The binder covers a broad surface of an endonuclease/exonuclease/phosphatase family protein from Vibrionaceae. In the starting model, its single strand lies between strands of the target, while its helices and connecting loops rest against surface loops rich in aromatic and charged residues. All structures here are generated by computation, and every effect on binding is a prediction drawn from those modelled interfaces rather than a measurement.

Target sequence: MSLPEAGAIRQQLLAPDNPRFSKLAAIIQNQRPDILMLCEFDHPGNGGDDGALADFCHRYLGVAQHDQQPIDYPYRYCPPTNTGLASEYDLDGDGEVTLPNDAHGFGEHHGHFGFVILSRFPIVLDSVRSWQHLLWQSLPDNQMPVGYYSEAAVSTLRLSSKNHLLVPVKVGDEVLHLICAHPTPPVFDGDEKRNARRNHDELKLLQAIIDDAAYLVDDNGHQGGLKADSKFVVLGDLNADRQDGDGMKSAISELLFHPRIYRSVASGRMTPKSLGGRFLRPWQARKGRASEWTHISGLRLDYVLPSANLNVLQSGVFWPDKKDALRHLITDERGRERPQAGSDHRMVSVDIAL

Starting binder, 81 residues: SRRRRRRDDDDYYDYIARFNFDGGSRLIMLKYAIKKPNFDKEELIREIEMMIHIYDDDDDDDEEDKRLLRVLRRMLRRLRR

Structure prediction before any mutation:
Amino acid sequence: MSLPEAGAIRQQLLAPDNPRFSKLAAIIQNQRPDILMLCEFDHPGNGGDDGALADFCHRYLGVAQHDQQPIDYPYRYCPPTNTGLASEYDLDGDGEVTLPNDAHGFGEHHGHFGFVILSRFPIVLDSVRSWQHLLWQSLPDNQMPVGYYSEAAVSTLRLSSKNHLLVPVKVGDEVLHLICAHPTPPVFDGDEKRNARRNHDELKLLQAIIDDAAYLVDDNGHQGGLKADSKFVVLGDLNADRQDGDGMKSAISELLFHPRIYRSVASGRMTPKSLGGRFLRPWQARKGRASEWTHISGLRLDYVLPSANLNVLQSGVFWPDKKDALRHLITDERGRERPQAGSDHRMVSVDIAL
Amino acid sequence: SRRRRRRDDDDYYDYIARFNFDGGSRLIMLKYAIKKPNFDKEELIREIEMMIHIYDDDDDDDEEDKRLLRVLRRMLRRLRR
């Protein structure tokens, strides 16, 4: 739940019977992920849990919802975020310095639209790496709009609209590296295309991390990204579809076809699929397959991309067919797929062997 | 429904997922997009038309949906002059 005031999500979570939260929790309980990234979960902008995530875990996930069984996540991480962090510059050109448009990342308050990680396995917090502070201008061949931002703004504006994280998770004797990001939607900008250009470059940052690019410097001053033989999974609402929708297509295509990404999950037999999306009637004609859609606008925006050195056993999009007993978890009381009926995105999952 | 499966002995496979908690972020972004002095008019019209398409249902008597549709249609008329 993303709300216009800091702390408002926690007040709504105090109620034990919110129908929207109940359905979101039931989907998680039904699917039983061991590691889960939740996007657009408001939390304090400097990181940490103000009690909202703990309340969701206790009051909803820990209580049976819609005939599903409770699930517990003993390891939880609320990273710091750029959302709603004031930049001190007029970034949208309206003559004022105001939130949300003049933040480093779009947000009405610091921590609006953040993301969190829930895990049944230990998160190695002392080894988390982040590129929250990386300047947009420092990315090689960046798409920053020329002549749009003041010189002062260019010198301080961060690339990540939220955060780009490398999160180690200990699974038995193995370490799995989560590469987490939530790039800006490539829409609601002006003729300069600042959001589309930023989405592109946030995807390029994911590639740079995977490539262990020598020019990267993390928030602790350490160079490079992920080592060449590491096991990793890219997680995120990347706000990019290589075939349809808005935005620049080259970066998402390069990511999906990167040699270190498990090819058949990115495109092919193991691409996460569902039967439920085919009944959606997108406003615009789509080139992509309905079975691969993850958003109610008929787009593939949500990704779990394992590294090529993993063994992928299964994948899926939780989008129940119309006759499925679980269909009601993604609809309102009248059977309509609405943003407020839960989420306008569908859960995407991959089963791996380490 | 998907279930986690125990492999032989102590081996397990790991189920990794991502999900969006909030269902309304585009509406909030739209609220501020129309105020931007150099907004892309054609893009904004397209986004509003898509939202109207999602919410428009002849059988819908929900007052909040009707109110949202009135707001979206008013915004669309303003953009089209």

Mutations always refer to the binder. Each round is built on the current lead and compared with it, beginning with the starting design.

## Round 1: Glu43Gln

Glu43Gln is predicted to improve binding. In the binder's second helix, Glu43 touches target Val187 and hydrogen-bonds to the backbone of target Phe188, but its negative charge lies near the target's Asp189 and Asp246. Glutamine keeps both contacts and adds a hydrogen bond to the Asp189 backbone. The benefit probably comes from removing repulsion while preserving size and polarity. This variant becomes the current lead.

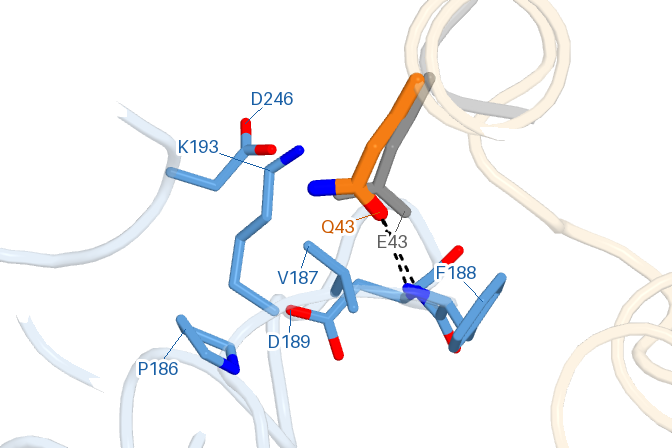
Glu43Gln beside target Val187, Phe188, Asp189 and Asp246, with the old side chain in gray, the new one in orange and target residues in blue. These views use one predicted model apiece and draw its polar contacts as dashes; some don't hold up in repeat predictions, and the text doesn't count them.

## Round 2: Asp22Lys + Pro37His

Asp22Lys + Pro37His is predicted to impair binding severely. Binder Asp22, just past the strand, forms a backbone hydrogen bond with target Glu40, and binder Pro37 rests against the target's Gly93 and Asp94. Lysine might seem a better neighbour for Glu40, but the binder moves, leaving Lys22 only grazing target Gln340 and His37 without a lasting partner. Strand pairing with target Ile352 also disappears. Either loop mutation could be responsible, and neither is kept.

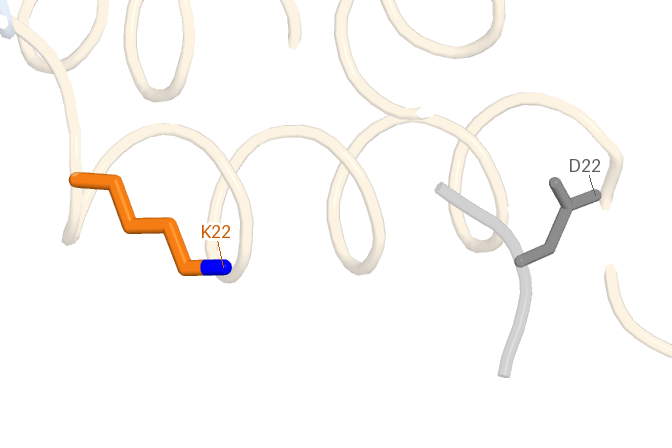
Asp22Lys, with the old binder superimposed on the new pose and no target residue near enough to draw.

## Round 3: Leu30Trp + Glu49Val

For Leu30Trp + Glu49Val, binding is predicted to be greatly impaired. Leu30 in the binder's first helix lies against target Phe188, while Glu49 in its second helix touches and hydrogen-bonds to target Trp283. Tryptophan may crowd the first site, and valine cannot make the side-chain hydrogen bond at the second. The variant cannot be placed reliably on the target, however, so both explanations are tentative. The current lead stands.

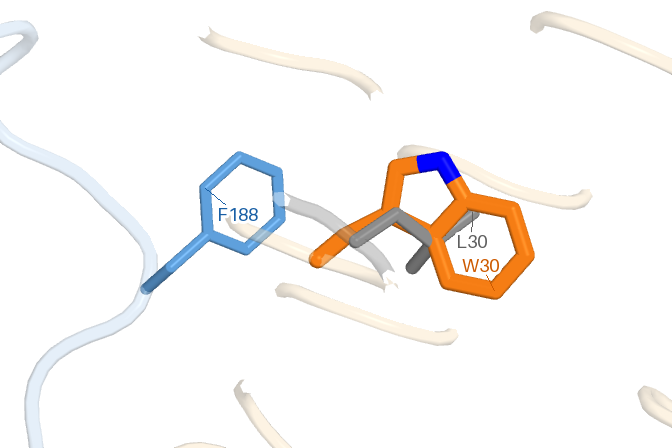
Leu30Trp next to target Phe188.

## Round 4: Tyr13Gln

Tyr13Gln leaves predicted binding essentially unchanged. The tyrosine, early in the binder's strand, covers target Leu313 and Ala353, whereas glutamine finds no consistent partner. The binder also shifts, losing hydrogen bonds to the target's Ile352 and Gln31. The contacts do not explain why these losses cost so little. Tyr13 is retained.

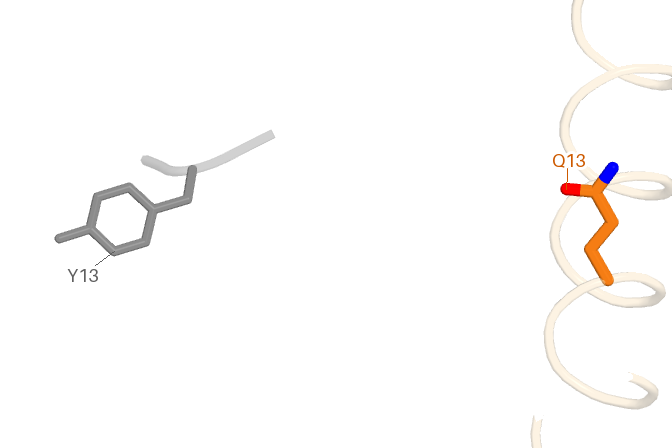
Tyr13Gln, with the old binder overlaid on the new pose and no target residue within drawing range.

## Round 5: Arg18Glu + Phe19Asp

Arg18Glu + Phe19Asp has little net effect on predicted binding. Binder Arg18 forms a salt bridge with target Asp302, and binder Phe19 sits among the target's Leu24, Ile27, Ile28 and Met347. Both also pair with target strands through their backbones. The binder repositions, and neither acidic replacement stays in contact. A neutral result after such losses is unexplained and is weak evidence that this site accepts acids. The pair is not carried forward.

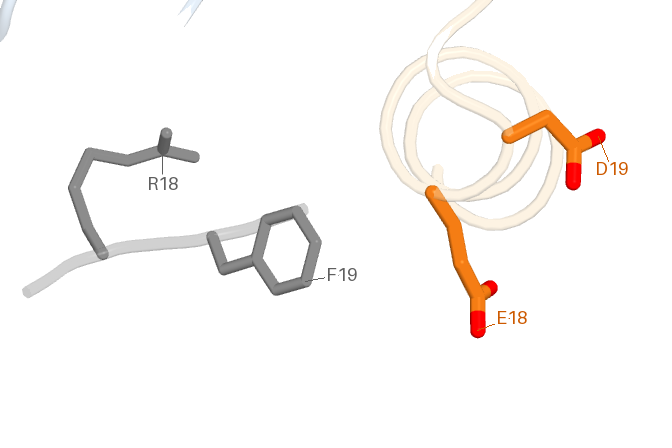
Arg18Glu + Phe19Asp, with the old binder superimposed on the new pose and no target residue close enough to show.

## Round 6: Asp59Ala

With Asp59Ala, no appreciable change in binding is predicted. Asp59 belongs to the acidic loop after the binder's second helix and makes a hydrogen bond involving the backbone with target Arg334. Alanine only brushes the target's Arg334 and Arg336. Neighbouring binder aspartates may supply enough negative charge for this basic patch. The current lead is unchanged.

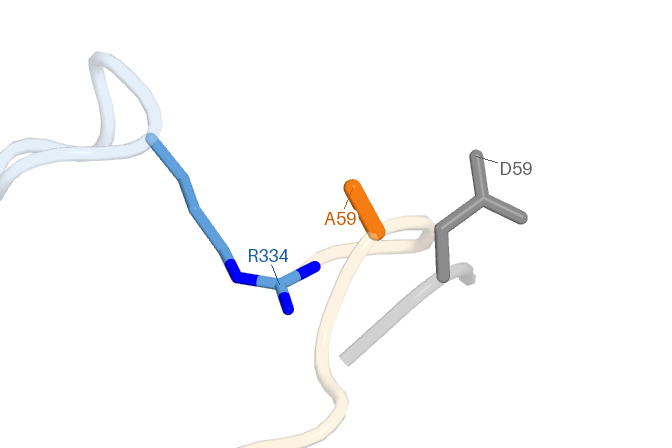
Asp59Ala near target Arg334.

## Round 7: Asp14Ile + Phe21Leu

Binding is predicted to improve with Asp14Ile + Phe21Leu. Asp14 in the binder's strand places a charge against target Phe121 and near target Asp34. Isoleucine keeps the backbone pairing with target Ile352 and fills a hydrophobic patch formed by the target's Ile35, Phe121, Val171, Ile352 and Leu354. Binder Tyr12 also gains backbone pairing with Leu354.

At binder position 21, just beyond the strand, leucine preserves contact with the target's Ile9, Phe21, Phe41 and Phe56, exchanging Leu24 for Leu38. Replacing an acid with a strand-favoring hydrophobic residue is the more evident explanation, although neither mutation is tested alone. Both enter the current lead.

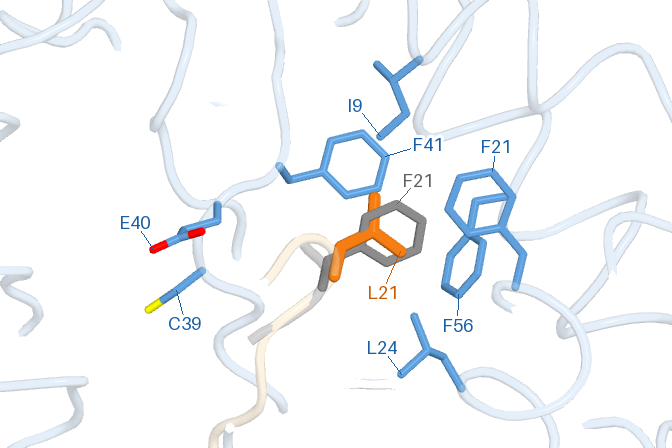
Phe21Leu among the target's Ile9, Phe21, Leu24, Phe41 and Phe56.

## Round 8: Tyr32His

Tyr32His is predicted to bind about as well as the current lead. In the binder's first helix, either ring touches target Pro100 and hydrogen-bonds to target Glu108, and histidine also reaches target Phe106. An aromatic hydrogen-bond donor therefore seems sufficient. Nearby, binder Lys36 trades hydrogen bonds to the target's Asp92 and Tyr148 for one to the Phe188 backbone. Tyrosine stays.

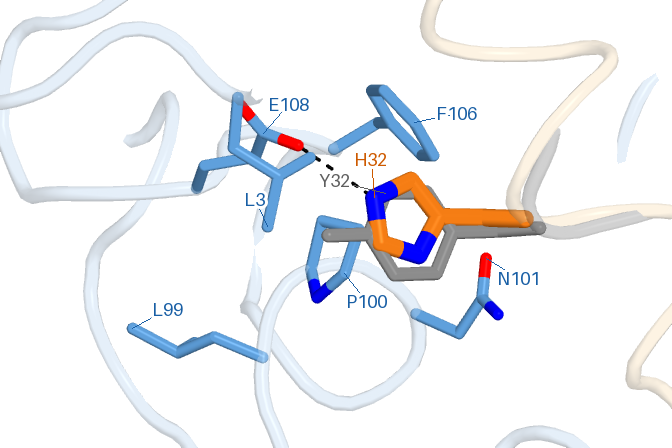
Tyr32His beside target Pro100, Phe106 and Glu108.

## Round 9: Arg5Gln + Ala33Arg

Arg5Gln + Ala33Arg is predicted to impair binding. Arg5, in the binder's N-terminal loop, leans on target Phe121, a contact that glutamine loses. In the first helix, Arg33 keeps alanine's contact with target Phe188 and adds a hydrogen bond to its backbone, but binder Lys36 loses its salt bridge to target Glu192. The long, positive arginine may disturb that neighbouring lysine, though the effects of the mutations cannot be separated. Both are dropped.

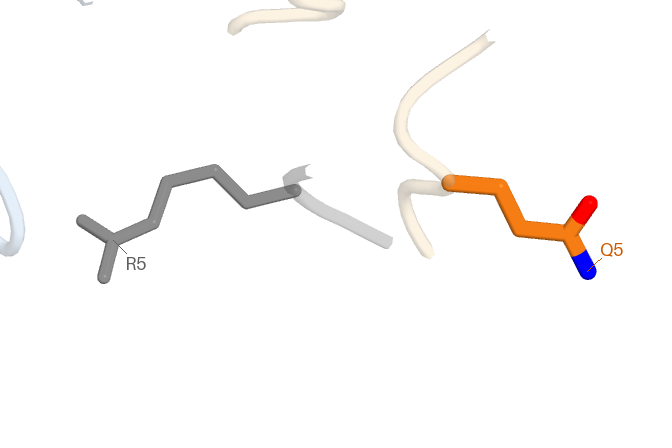
Arg5Gln, with the old binder overlaid on the new pose and no target residue near enough to display.

## Round 10: Tyr12Arg + Asp59Gly

Predicted binding is much the same after Tyr12Arg + Asp59Gly. At the start of the binder's strand, arginine gives up tyrosine's contacts with the target's Phe121, Val171 and Gly172 but keeps the backbone pairing with Leu354, which may matter more. Gly59 loses the hydrogen bond to target Arg334 and only skims Arg336, consistent with the tolerance seen for alanine. The current lead is retained.

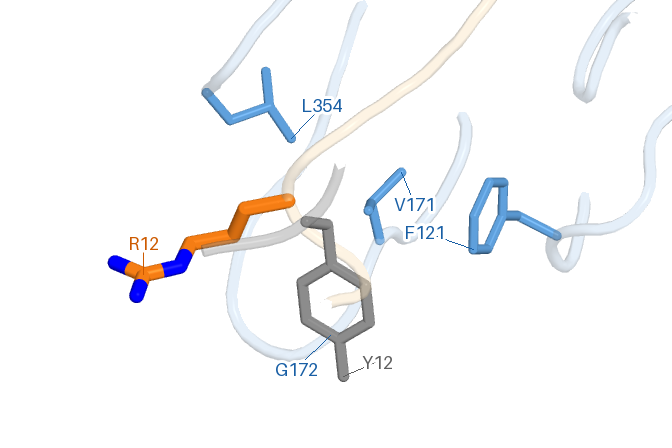
Tyr12Arg near target Phe121, Val171, Gly172 and Leu354.

## Round 11: Tyr13Trp + Ala33Gly

Tyr13Trp + Ala33Gly is expected to impair binding. On the binder's strand, tryptophan still touches target Leu313 but no longer Ala353. Gly33 loses alanine's contact with target Phe188 and may loosen the first helix, since glycine favors flexibility. Both replacements of Ala33 accompany poorer predictions, suggesting that a small, helix-forming side chain fits best, but each comes with another mutation. This pair is set aside.

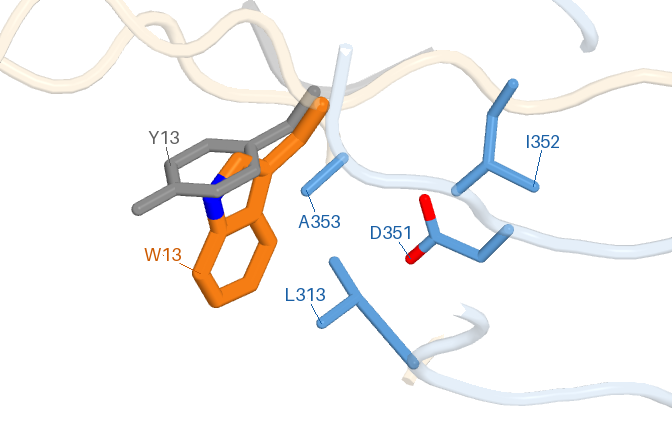
Tyr13Trp beside target Leu313, Asp351, Ile352 and Ala353.

## Round 12: Lys31Phe

Lys31Phe is predicted to impair binding. Neither residue makes a persistent target contact from this position in the binder's first helix. Binder Lys36 loses hydrogen bonds to target Asp92 and Tyr148, but it also does so in round 8 without penalty, so the contacts offer no clear explanation. Lysine is kept.

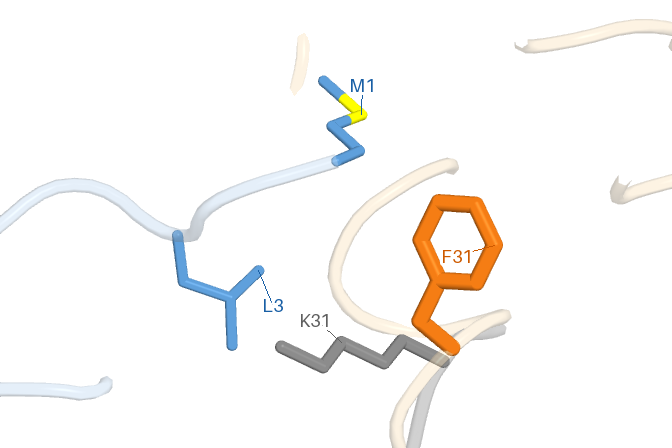
Lys31Phe with target Met1 and Leu3.

## Round 13: Arg26Phe + Leu30Glu

A large impairment of binding is predicted for Arg26Phe + Leu30Glu. Both positions in the binder's first helix touch target Phe188 before and after mutation, and Phe26 additionally reaches target Val187. Glutamate, however, puts a negative charge against an aromatic ring where leucine offers a nonpolar surface. Together with round 3, this suggests a need for moderate size and hydrophobicity at position 30, although neither round isolates it. The current lead stands.

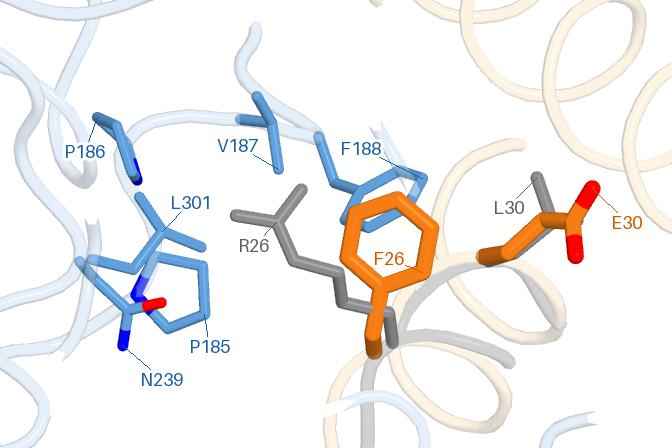
Arg26Phe + Leu30Glu beside target Pro185, Pro186, Val187 and Phe188.

## Round 14: Leu21Ile + Lys36Met

Leu21Ile + Lys36Met makes little difference to predicted binding. Binder Ile21 remains against the target's Phe21, Phe41 and Phe56 and keeps the backbone pairing with Cys39. In the loop between the binder's first and second helices, Met36 touches target Asp92 and Asp189 but lacks lysine's hydrogen bonds and its salt bridge to target Glu192. Relief of repulsion from target Arg194 may offset those losses. Neither mutation is adopted.

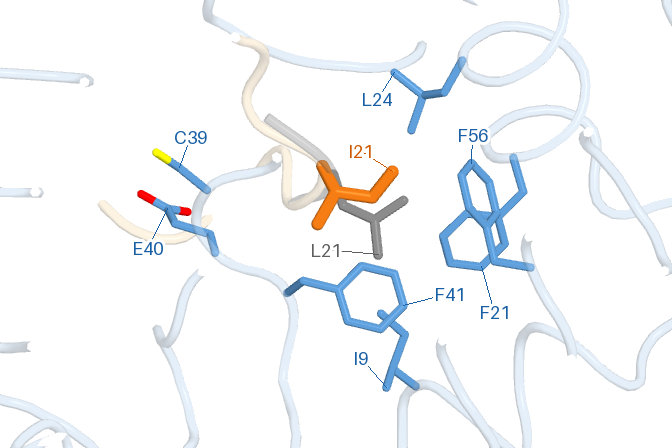
Leu21Ile among the target's Phe21, Leu24, Cys39, Phe41 and Phe56.

## Round 15: Arg18Val + Lys36Arg

Arg18Val + Lys36Arg is predicted to improve binding. Binder Val18 gives up the salt bridge to target Asp302, keeps the backbone pairing with target Val348 and touches the target's Met37, Gly236 and Val304. A compact, branched side chain may suit this strand position better than a long, charged one. Binder Arg36 preserves the links to target Tyr148 and Glu192, and hydrogen-bonds to the backbone of target Phe188 instead of Asp92. The benefit cannot be assigned to either mutation, and both join the current lead.

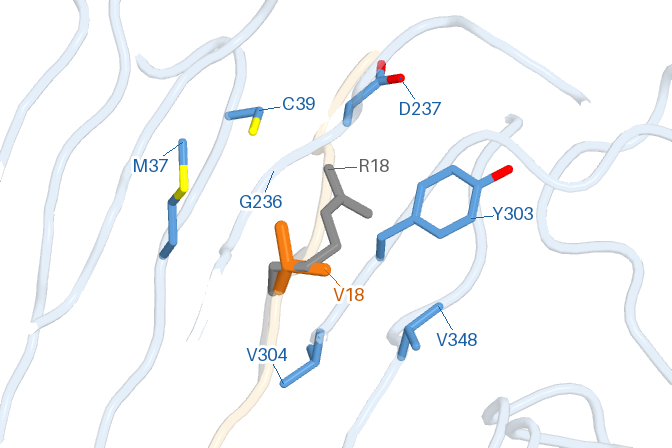
Arg18Val among target Met37, Gly236, Val304 and Val348.

## The resulting design

The best design overall comes from round 15 and carries Asp14Ile + Arg18Val + Phe21Leu + Lys36Arg + Glu43Gln. Its interface is modelled with confidence, and its predicted binding is greatly improved over the start.

Final binder: SRRRRRRDDDDYYIYIAVFNLDGGSRLIMLKYAIKRPNFDKEQLIREIEMMIHIYDDDDDDDEEDKRLLRVLRRMLRRLRR

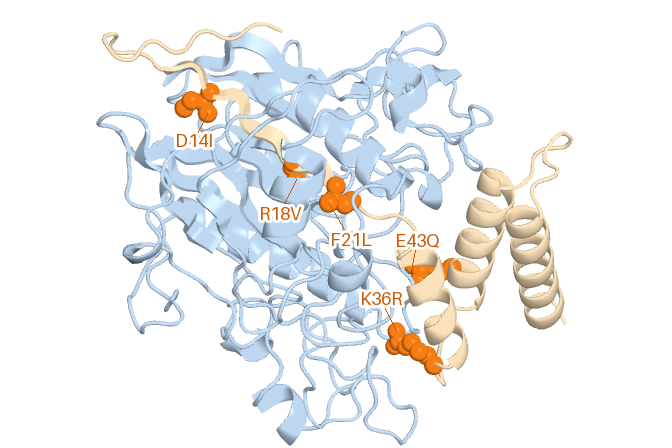
The whole final complex, with the target in pale blue, the binder in pale orange and side chains that differ from the start as orange spheres.

## What the target asks of a binder

The predictions favor a largely hydrophobic strand at binder positions 12–20, paired with the target's backbone along Ile35–Cys39 and Val348–Leu354. Branched nonpolar residues suit binder positions 14, 16 and 18, and leucine or isoleucine suits 21. Binder Phe19 fills a hydrophobic pocket, although round 5 leaves its importance uncertain.

Around target Phe188, the models favor nonpolar helix residues, namely binder Met29, Leu30, Ala33 and Leu44, with a neutral amide at 43. An aromatic hydrogen-bond donor at binder position 32 complements target Glu108, and arginine at 36 reaches target Glu192. Binder Asp57, Asp60, Asp61 and Asp65 meet the target's Arg334, Arg336 and Arg338, while position 59 tolerates small neutral residues.

The clearest thing to avoid is an acid at binder position 43, beside target Asp189 and Asp246. The predictions also disfavor phenylalanine at 31. On the weaker evidence of paired mutations, they argue against an acid at 14, bulk or charge at 30, replacing Ala33, and altering the Asp22 and Pro37 loop contacts together.